# Side-chain requirements for binding a carbamoyl phosphate synthase MGS-like domain

A binder at this site must cover a helical surface on which small and nonpolar residues lie among charged ones, bordered by loops that offer hydrogen-bonding groups. The chemical problem is to bury the nonpolar surface without stranding the polar groups around it. The target was the MGS-like domain of the carbamoyl phosphate synthase large chain from *Leptospira interrogans* serogroup Icterohaemorrhagiae serovar Lai.

Target sequence: DELPSQGTVFVSINDKTKAELLSYIKDLSELGFNLIATSGTHKFLSDNGILSSKINKVYDGIFPTALDYIRENKIHLIINTPLSRVTRDDSFTIRQAAIRFKVPCLTTSNAAKALIKGMVEMKNKGFTIHSLQEIHAMPKIL

Starting minibinder, 79 residues: GVDDFDEEDFFFENLDDDEREVVLAFIRLLKRFIKRNGGSEEDIRKNAYIIARILAQEFGFSNEEETRFFKAIFRAVFQ

Folding the sequences together gives this model.
Amino acid sequence: DELPSQGTVFVSINDKTKAELLSYIKDLSELGFNLIATSGTHKFLSDNGILSSKINKVYDGIFPTALDYIRENKIHLIINTPLSRVTRDDSFTIRQAAIRFKVPCLTTSNAAKALIKGMVEMKNKGFTIHSLQEIHAMPKIL
Amino acid sequence: GVDDFDEEDFFFENLDDDEREVVLAFIRLLKRFIKRNGGSEEDIRKNAYIIARILAQEFGFSNEEETRFFKAIFRAVFQ
Repeated sequence: DELPSQGTVFVSINDKTKAELLSYIKDLSELGFNLIATSGTHKFLSDNGILSSKINKVYDGIFPTALDYIRENKIHLIINTPLSRVTRDDSFTIRQAAIRFKVPCLTTSNAAKALIKGMVEMKNKGFTIHSLQEIHAMPKIL
Repeated sequence: GVDDFDEEDFFFENLDDDEREVVLAFIRLLKRFIKRNGGSEEDIRKNAYIIARILAQEFGFSNEEETRFFKAIFRAVFQ
């Protein structure tokens, strides 16, 4: 029974990107990541059958928040696509912390899709048929 | 250091902020995975190749840009 999760992903996405990111977040969960989310995103994931734990926004003043988890090295990836409005203060604080503690932080749906697609491909087989032929063609690094 | 990429290592001509976010995220996540689980130079090379291919598909990179990204990702993670 090996169980180790791949890590923890903080997800806080705006309403405009929820529909387009849904299948990608499902893939992320199936890759073995634990998901934590703020209230609106948590409800969205729950409504769509995707397990996540609810976490407080920094603005809420109720601990622990995502900021606390970042400082404690408990978050390994952040997907935060804020509206350029009310949630931008929380997102700014999260982004600053991510930089300081070197946690990868994706701020757009295009970036999140590309990353998750890449992780799925790496899990499915980083050395599939491409490794057979493409390795021979790849430039060597001195 | 590996974390201190020259801008030329990330893009040949036209890397925007989204592309940069994704490349840095891949590098850091792969490094964390290798640190936790181990990984040979060959594993890193294969993953760097796949990442470069995905980026090329998503962002419309030329073959030359894809090759430069592959080299940059491999060096960042391996070294």

All structures and effects described here were computed, and none was measured. Each trial made substitutions in the running best, initially the starting design, and was compared with it. The binder faced the target mainly through its second and third helices.

## The margins of the interface

The first trial made Y49R in the binder's third helix, where the tyrosine had rested against target M138. The predicted association was strongly favored over that of the starting design, and the variant became the running best. R49 made no steady contact with the target, while binder I50 gained one with target K125 and binder K71 left target I141. These contacts do not readily explain the size of the gain.

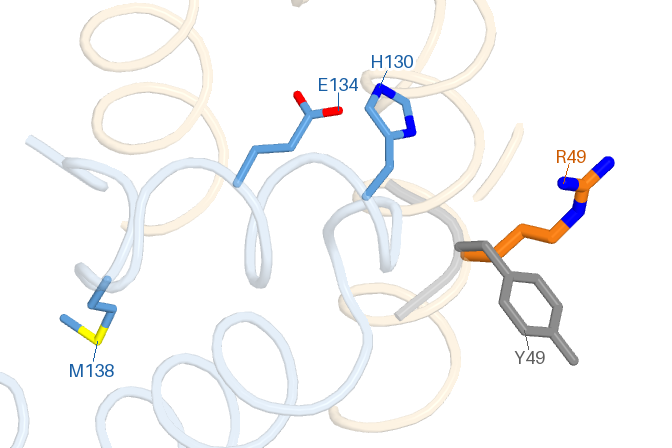
Y49R near target H130, E134 and M138, with the old side chain in gray, the new one in orange and target residues in blue. Only one of the repeated predictions is pictured each time, with dashes for its possible hydrogen bonds; the text counts only contacts that most of the models share.

E58L, in the same helix, replaced a glutamate that touched target A114 and formed a salt bridge with target K117. The result was a weaker predicted binder. Leucine retained only the A114 contact, so it probably gave up the charge pair without adding enough packing in return.

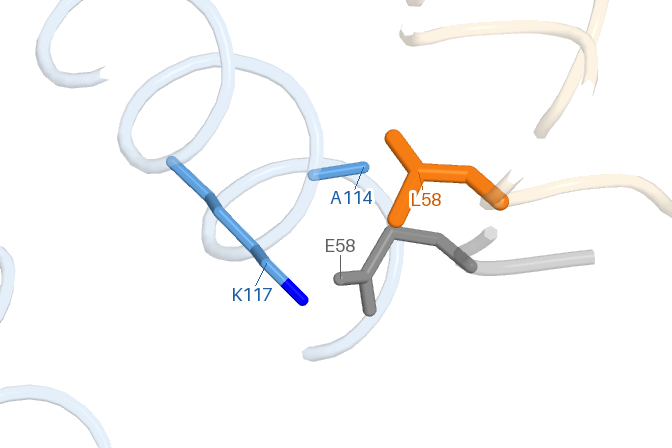
E58L beside target A114 and K117.

R28L and I51T were tried together. Binder R28, in the second helix, had lain against target K102 and P104, and I51, in the third, against target M122. According to the prediction, the pair made the binder worse at holding the target. L28 kept both neighbors, but T51 had no steady contact and the pose shifted. A smaller, more polar residue may cover methionine poorly, although neither substitution was tested alone.

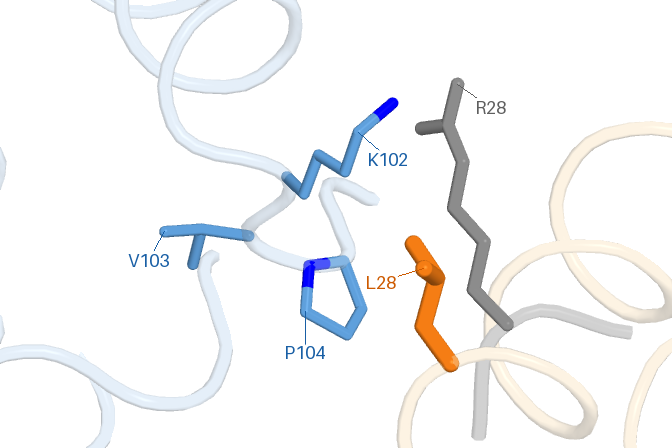
R28L beside target K102, V103 and P104.

The next trial combined N47L and I54V in the third helix. The asparagine had donated a hydrogen bond to the backbone of target G126, and the isoleucine had touched target G118 and E121. Computed affinity moved downward. In a shifted pose, L47 met target M122 and F127, V54 added target K117, and binder F26 lost M122. Leucine's side chain cannot hydrogen-bond to a backbone, which offers one possible explanation.

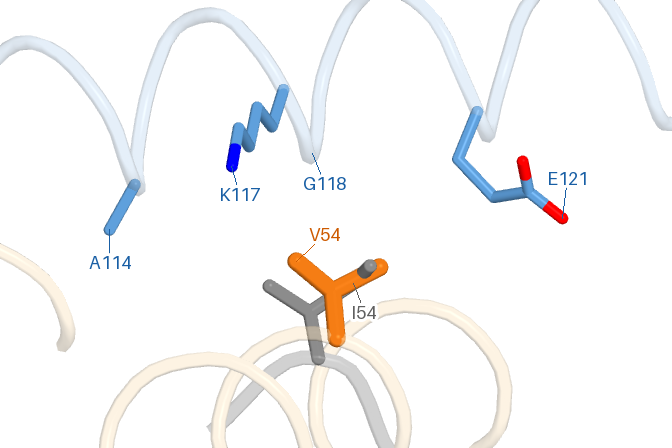
I54V beside target A114, K117, G118 and E121.

## The surface around M122 and its flanks

I50R altered a third-helix residue that spanned target E121, M122 and K125. Predicted affinity fell relative to the running best. Arginine only grazed target M122 and K125 through F127, the pose moved, and binder N47 lost contact with target G126. A long cationic side chain was probably a poor cover for a methionine next to a lysine.

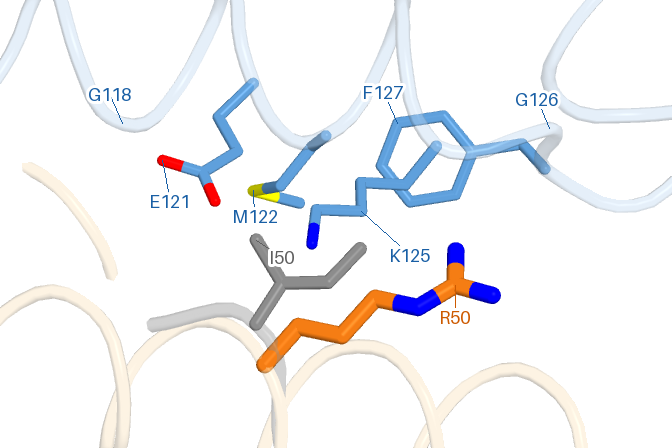
I50R beside target G118, E121, M122, K125, G126 and F127.

E21G, L30F and I50M followed as a set. In the second helix, E21 had hydrogen-bonded to the side chain and backbone of target T107 and L30 had no steady partner; I50 lay as before. The modelled association was disfavored relative to the running best. G21 lost its contacts, though binder D18 took up bonds to T107. F30 reached target M122 and F127, while M50 no longer touched K125. Glycine may also have destabilized the helix, but the three effects could not be separated.

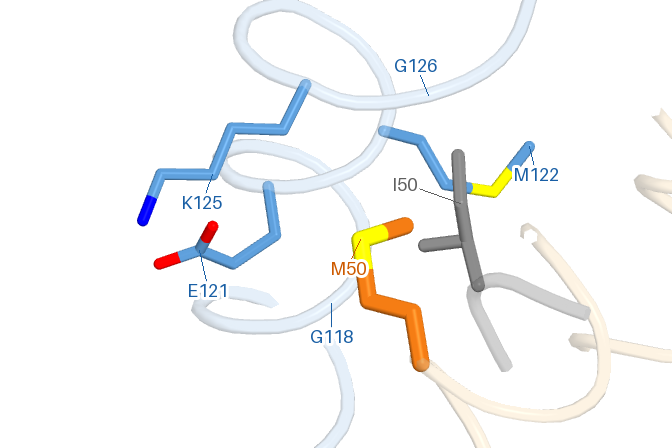
I50M beside target G118, E121, M122, K125 and G126.

F26L was paired with R28I, both in the second helix. The phenylalanine had covered target L115, G118 and M122, and the arginine target K102 and P104. The design ended up a much weaker predicted binder. L26 reached only L115, and I28 only P104. Glycine leaves a hollow in a helix surface that an aromatic ring can fill, so losing the ring was a plausible, though not isolated, cause.

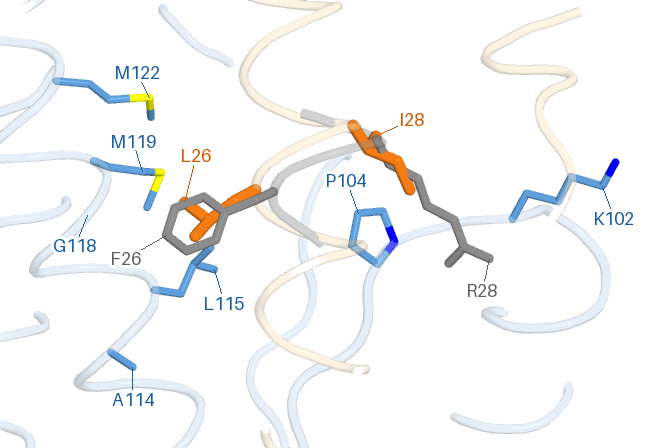
F26L and R28I beside target K102, P104, A114, L115, G118, M119 and M122.

L30Q and I54M changed a residue without steady contacts and one that touched target G118 and E121. The prediction left the binder about as good at holding the target as before, and the running best was kept. Q30 reached target M122, and M54 exchanged E121 for target K117. Binder F59 gained a contact while L29 and N47 each lost one, so the changes may have cancelled.

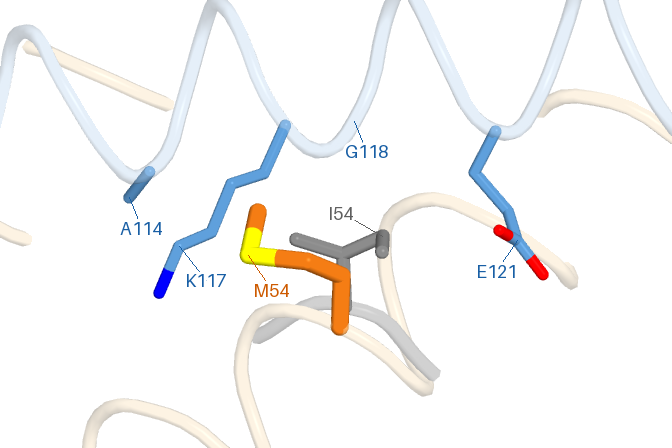
I54M beside target A114, K117, G118 and E121.

## The threonine loop and the adjoining helix

E21R and E58L together replaced the binder glutamates that had bonded to target T107 and K117, respectively. Predicted affinity moved sharply downward. No reliable binding arrangement emerged, so the new contacts could not be assigned. Because E58L alone had cost less, the charge reversal beside the threonine loop probably added to the loss.

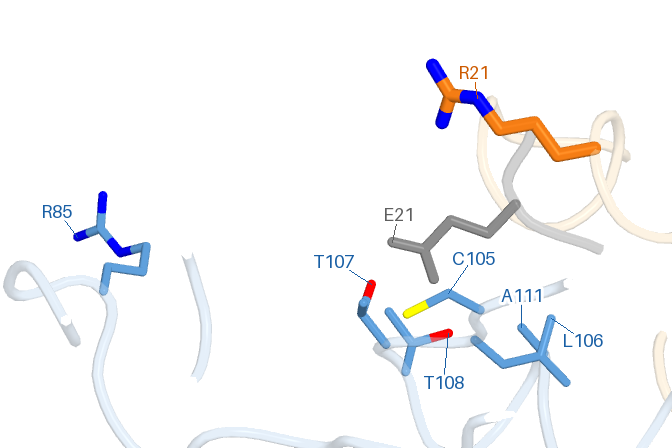
E21R with target R85, C105, L106, T107, T108 and A111.

D18E and E58F came next. Binder D18, in the second helix, had hydrogen-bonded to target T108, while E58 had touched target A114 and paired with K117. Computed affinity rose greatly, and this variant became the running best. E18 kept the bond to T108. F58 lay across target N110, K113, A114 and K117, with a backbone hydrogen bond to N110. Unlike leucine, the ring may have covered enough surface, including the lysines' hydrocarbon stems, to repay the lost salt bridge, although this trial could not apportion the credit.

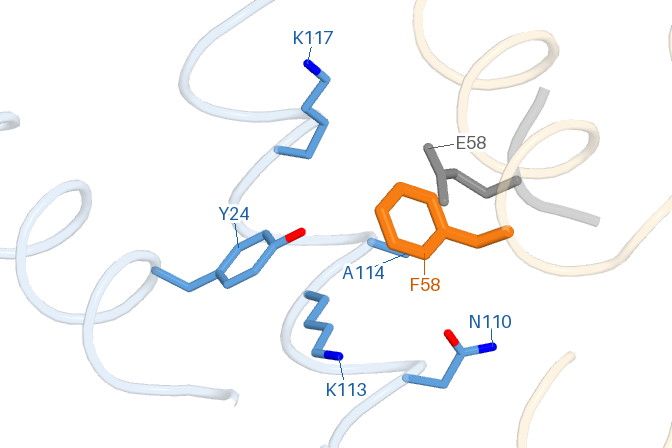
E58F beside target Y24, N110, K113, A114 and K117.

A25L and F58V replaced a second-helix alanine that touched target L115 and the newly introduced ring. The predicted association was strongly disfavored. The pose shifted, with L25 meeting target I135 and M138 instead, and V58 lost target N110. Crowding at position 25, reduced coverage at 58, or both could have been responsible.

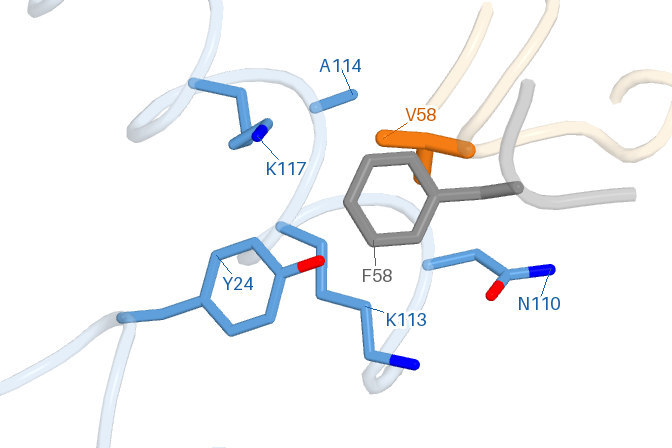
F58V beside target Y24, N110, K113, A114 and K117.

I50R was then tried in this background, where the isoleucine still spanned target E121, M122 and K125. It gave a much weaker modelled binder. Arginine hydrogen-bonded to the K125 backbone but left E121 and M122, and the pose moved again. The new bond apparently did not compensate for the lost packing.

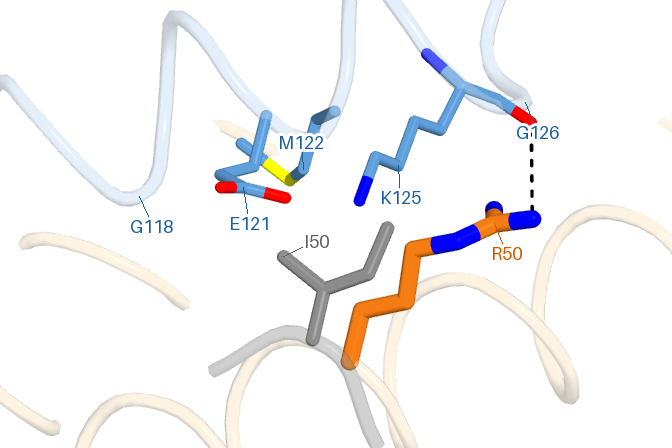
I50R beside target G118, E121, M122, K125 and G126.

E18D shortened the binder side chain that hydrogen-bonded to target T108. According to the prediction, this made the binder worse at holding the target. Aspartate still touched T108 but lost the bond, suggesting that glutamate's extra reach had contributed to the earlier gain.

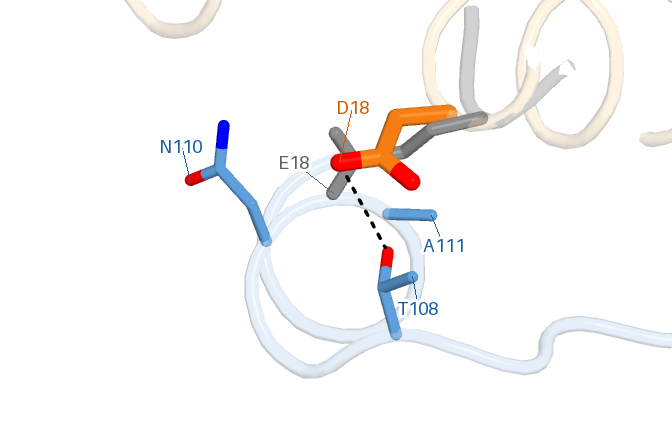
E18D beside target T108, N110 and A111.

Another trial combined E18N, F33L and I54V. E18 had bonded to target T108, second-helix F33 had touched target F127 and P139, and I54 had covered target A114, K117, G118 and E121. Predicted affinity moved upward, and all three substitutions entered the running best. N18 touched target A111 and bonded to the side chain and backbone of target T107, which binder E21 relinquished. L33 exchanged P139 for target M138, and V54 lost E121. The amide may have suited the loop, but no single substitution could be credited.

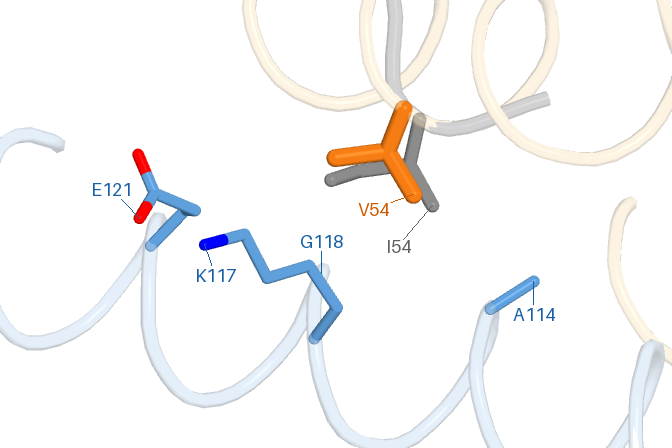
I54V beside target A114, K117, G118 and E121.

I50R was introduced into this design too, removing the same isoleucine contacts with target E121, M122 and K125. Computed affinity fell steeply. Arginine kept E121 and K125 but lost M122 in a shifted pose. In all three backgrounds, the likely fault was poor coverage of the methionine.

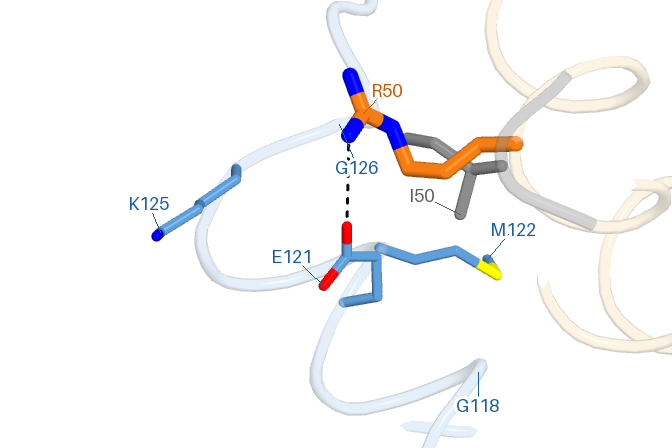
I50R beside target G118, E121, M122, K125 and G126.

N18D placed a carboxylate where the binder's amide had bonded to target T107 and touched A111. The predicted association was disfavored relative to the running best. Aspartate bonded to both T107 and T108, so the contacts do not explain the loss. A charge held on so short a side chain may have been costly to strip of water.

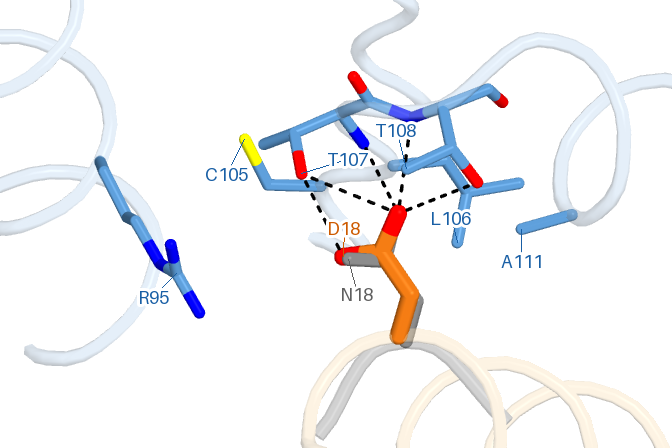
N18D with target R95, C105, L106, T107, T108 and A111.

## What the predictions favor

The best design overall carried D18N, F33L, Y49R, I54V and E58F. Its interface was modelled with confidence, and its predicted binding was far stronger than that of the starting design.

Final sequence: GVDDFDEEDFFFENLDDNEREVVLAFIRLLKRLIKRNGGSEEDIRKNARIIARVLAQFFGFSNEEETRFFKAIFRAVFQ

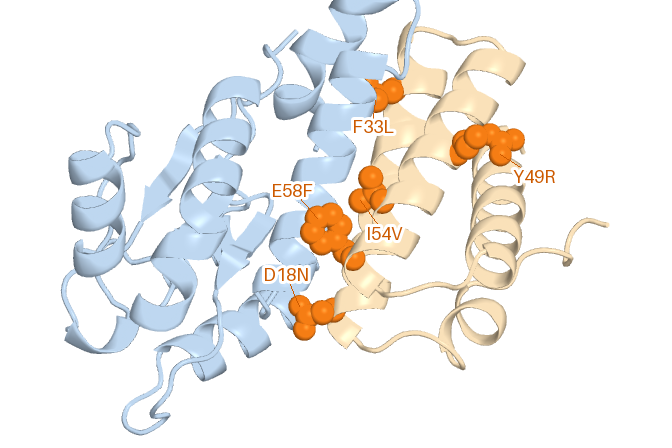
The final complex, with the target in pale blue, the binder in pale orange and side chains that differ from the start as orange spheres.

The predictions favor nonpolar coverage of the target from A114 to F127. Binder F26, L29, I50 and I51 surrounded target M122, L33 met target F127, and V54 lay over target G118. Aromatic rings appear preferable at binder positions 26 and 58, although the evidence came largely from combined substitutions. Position 54 seems to accept several nonpolar side chains.

At the margins, the models favor asparagine or glutamate over aspartate at binder position 18, facing target T107 and T108. They also favor arginine over tyrosine at 49 and, less certainly, retaining N47 against the target G126 backbone. Arginine at 50 is the clearest choice to avoid, followed by leucine in place of glutamate at 58. Glycine or arginine at 21, leucine at 25 and threonine at 51 warrant caution, since each appeared only in combinations predicted to weaken binding.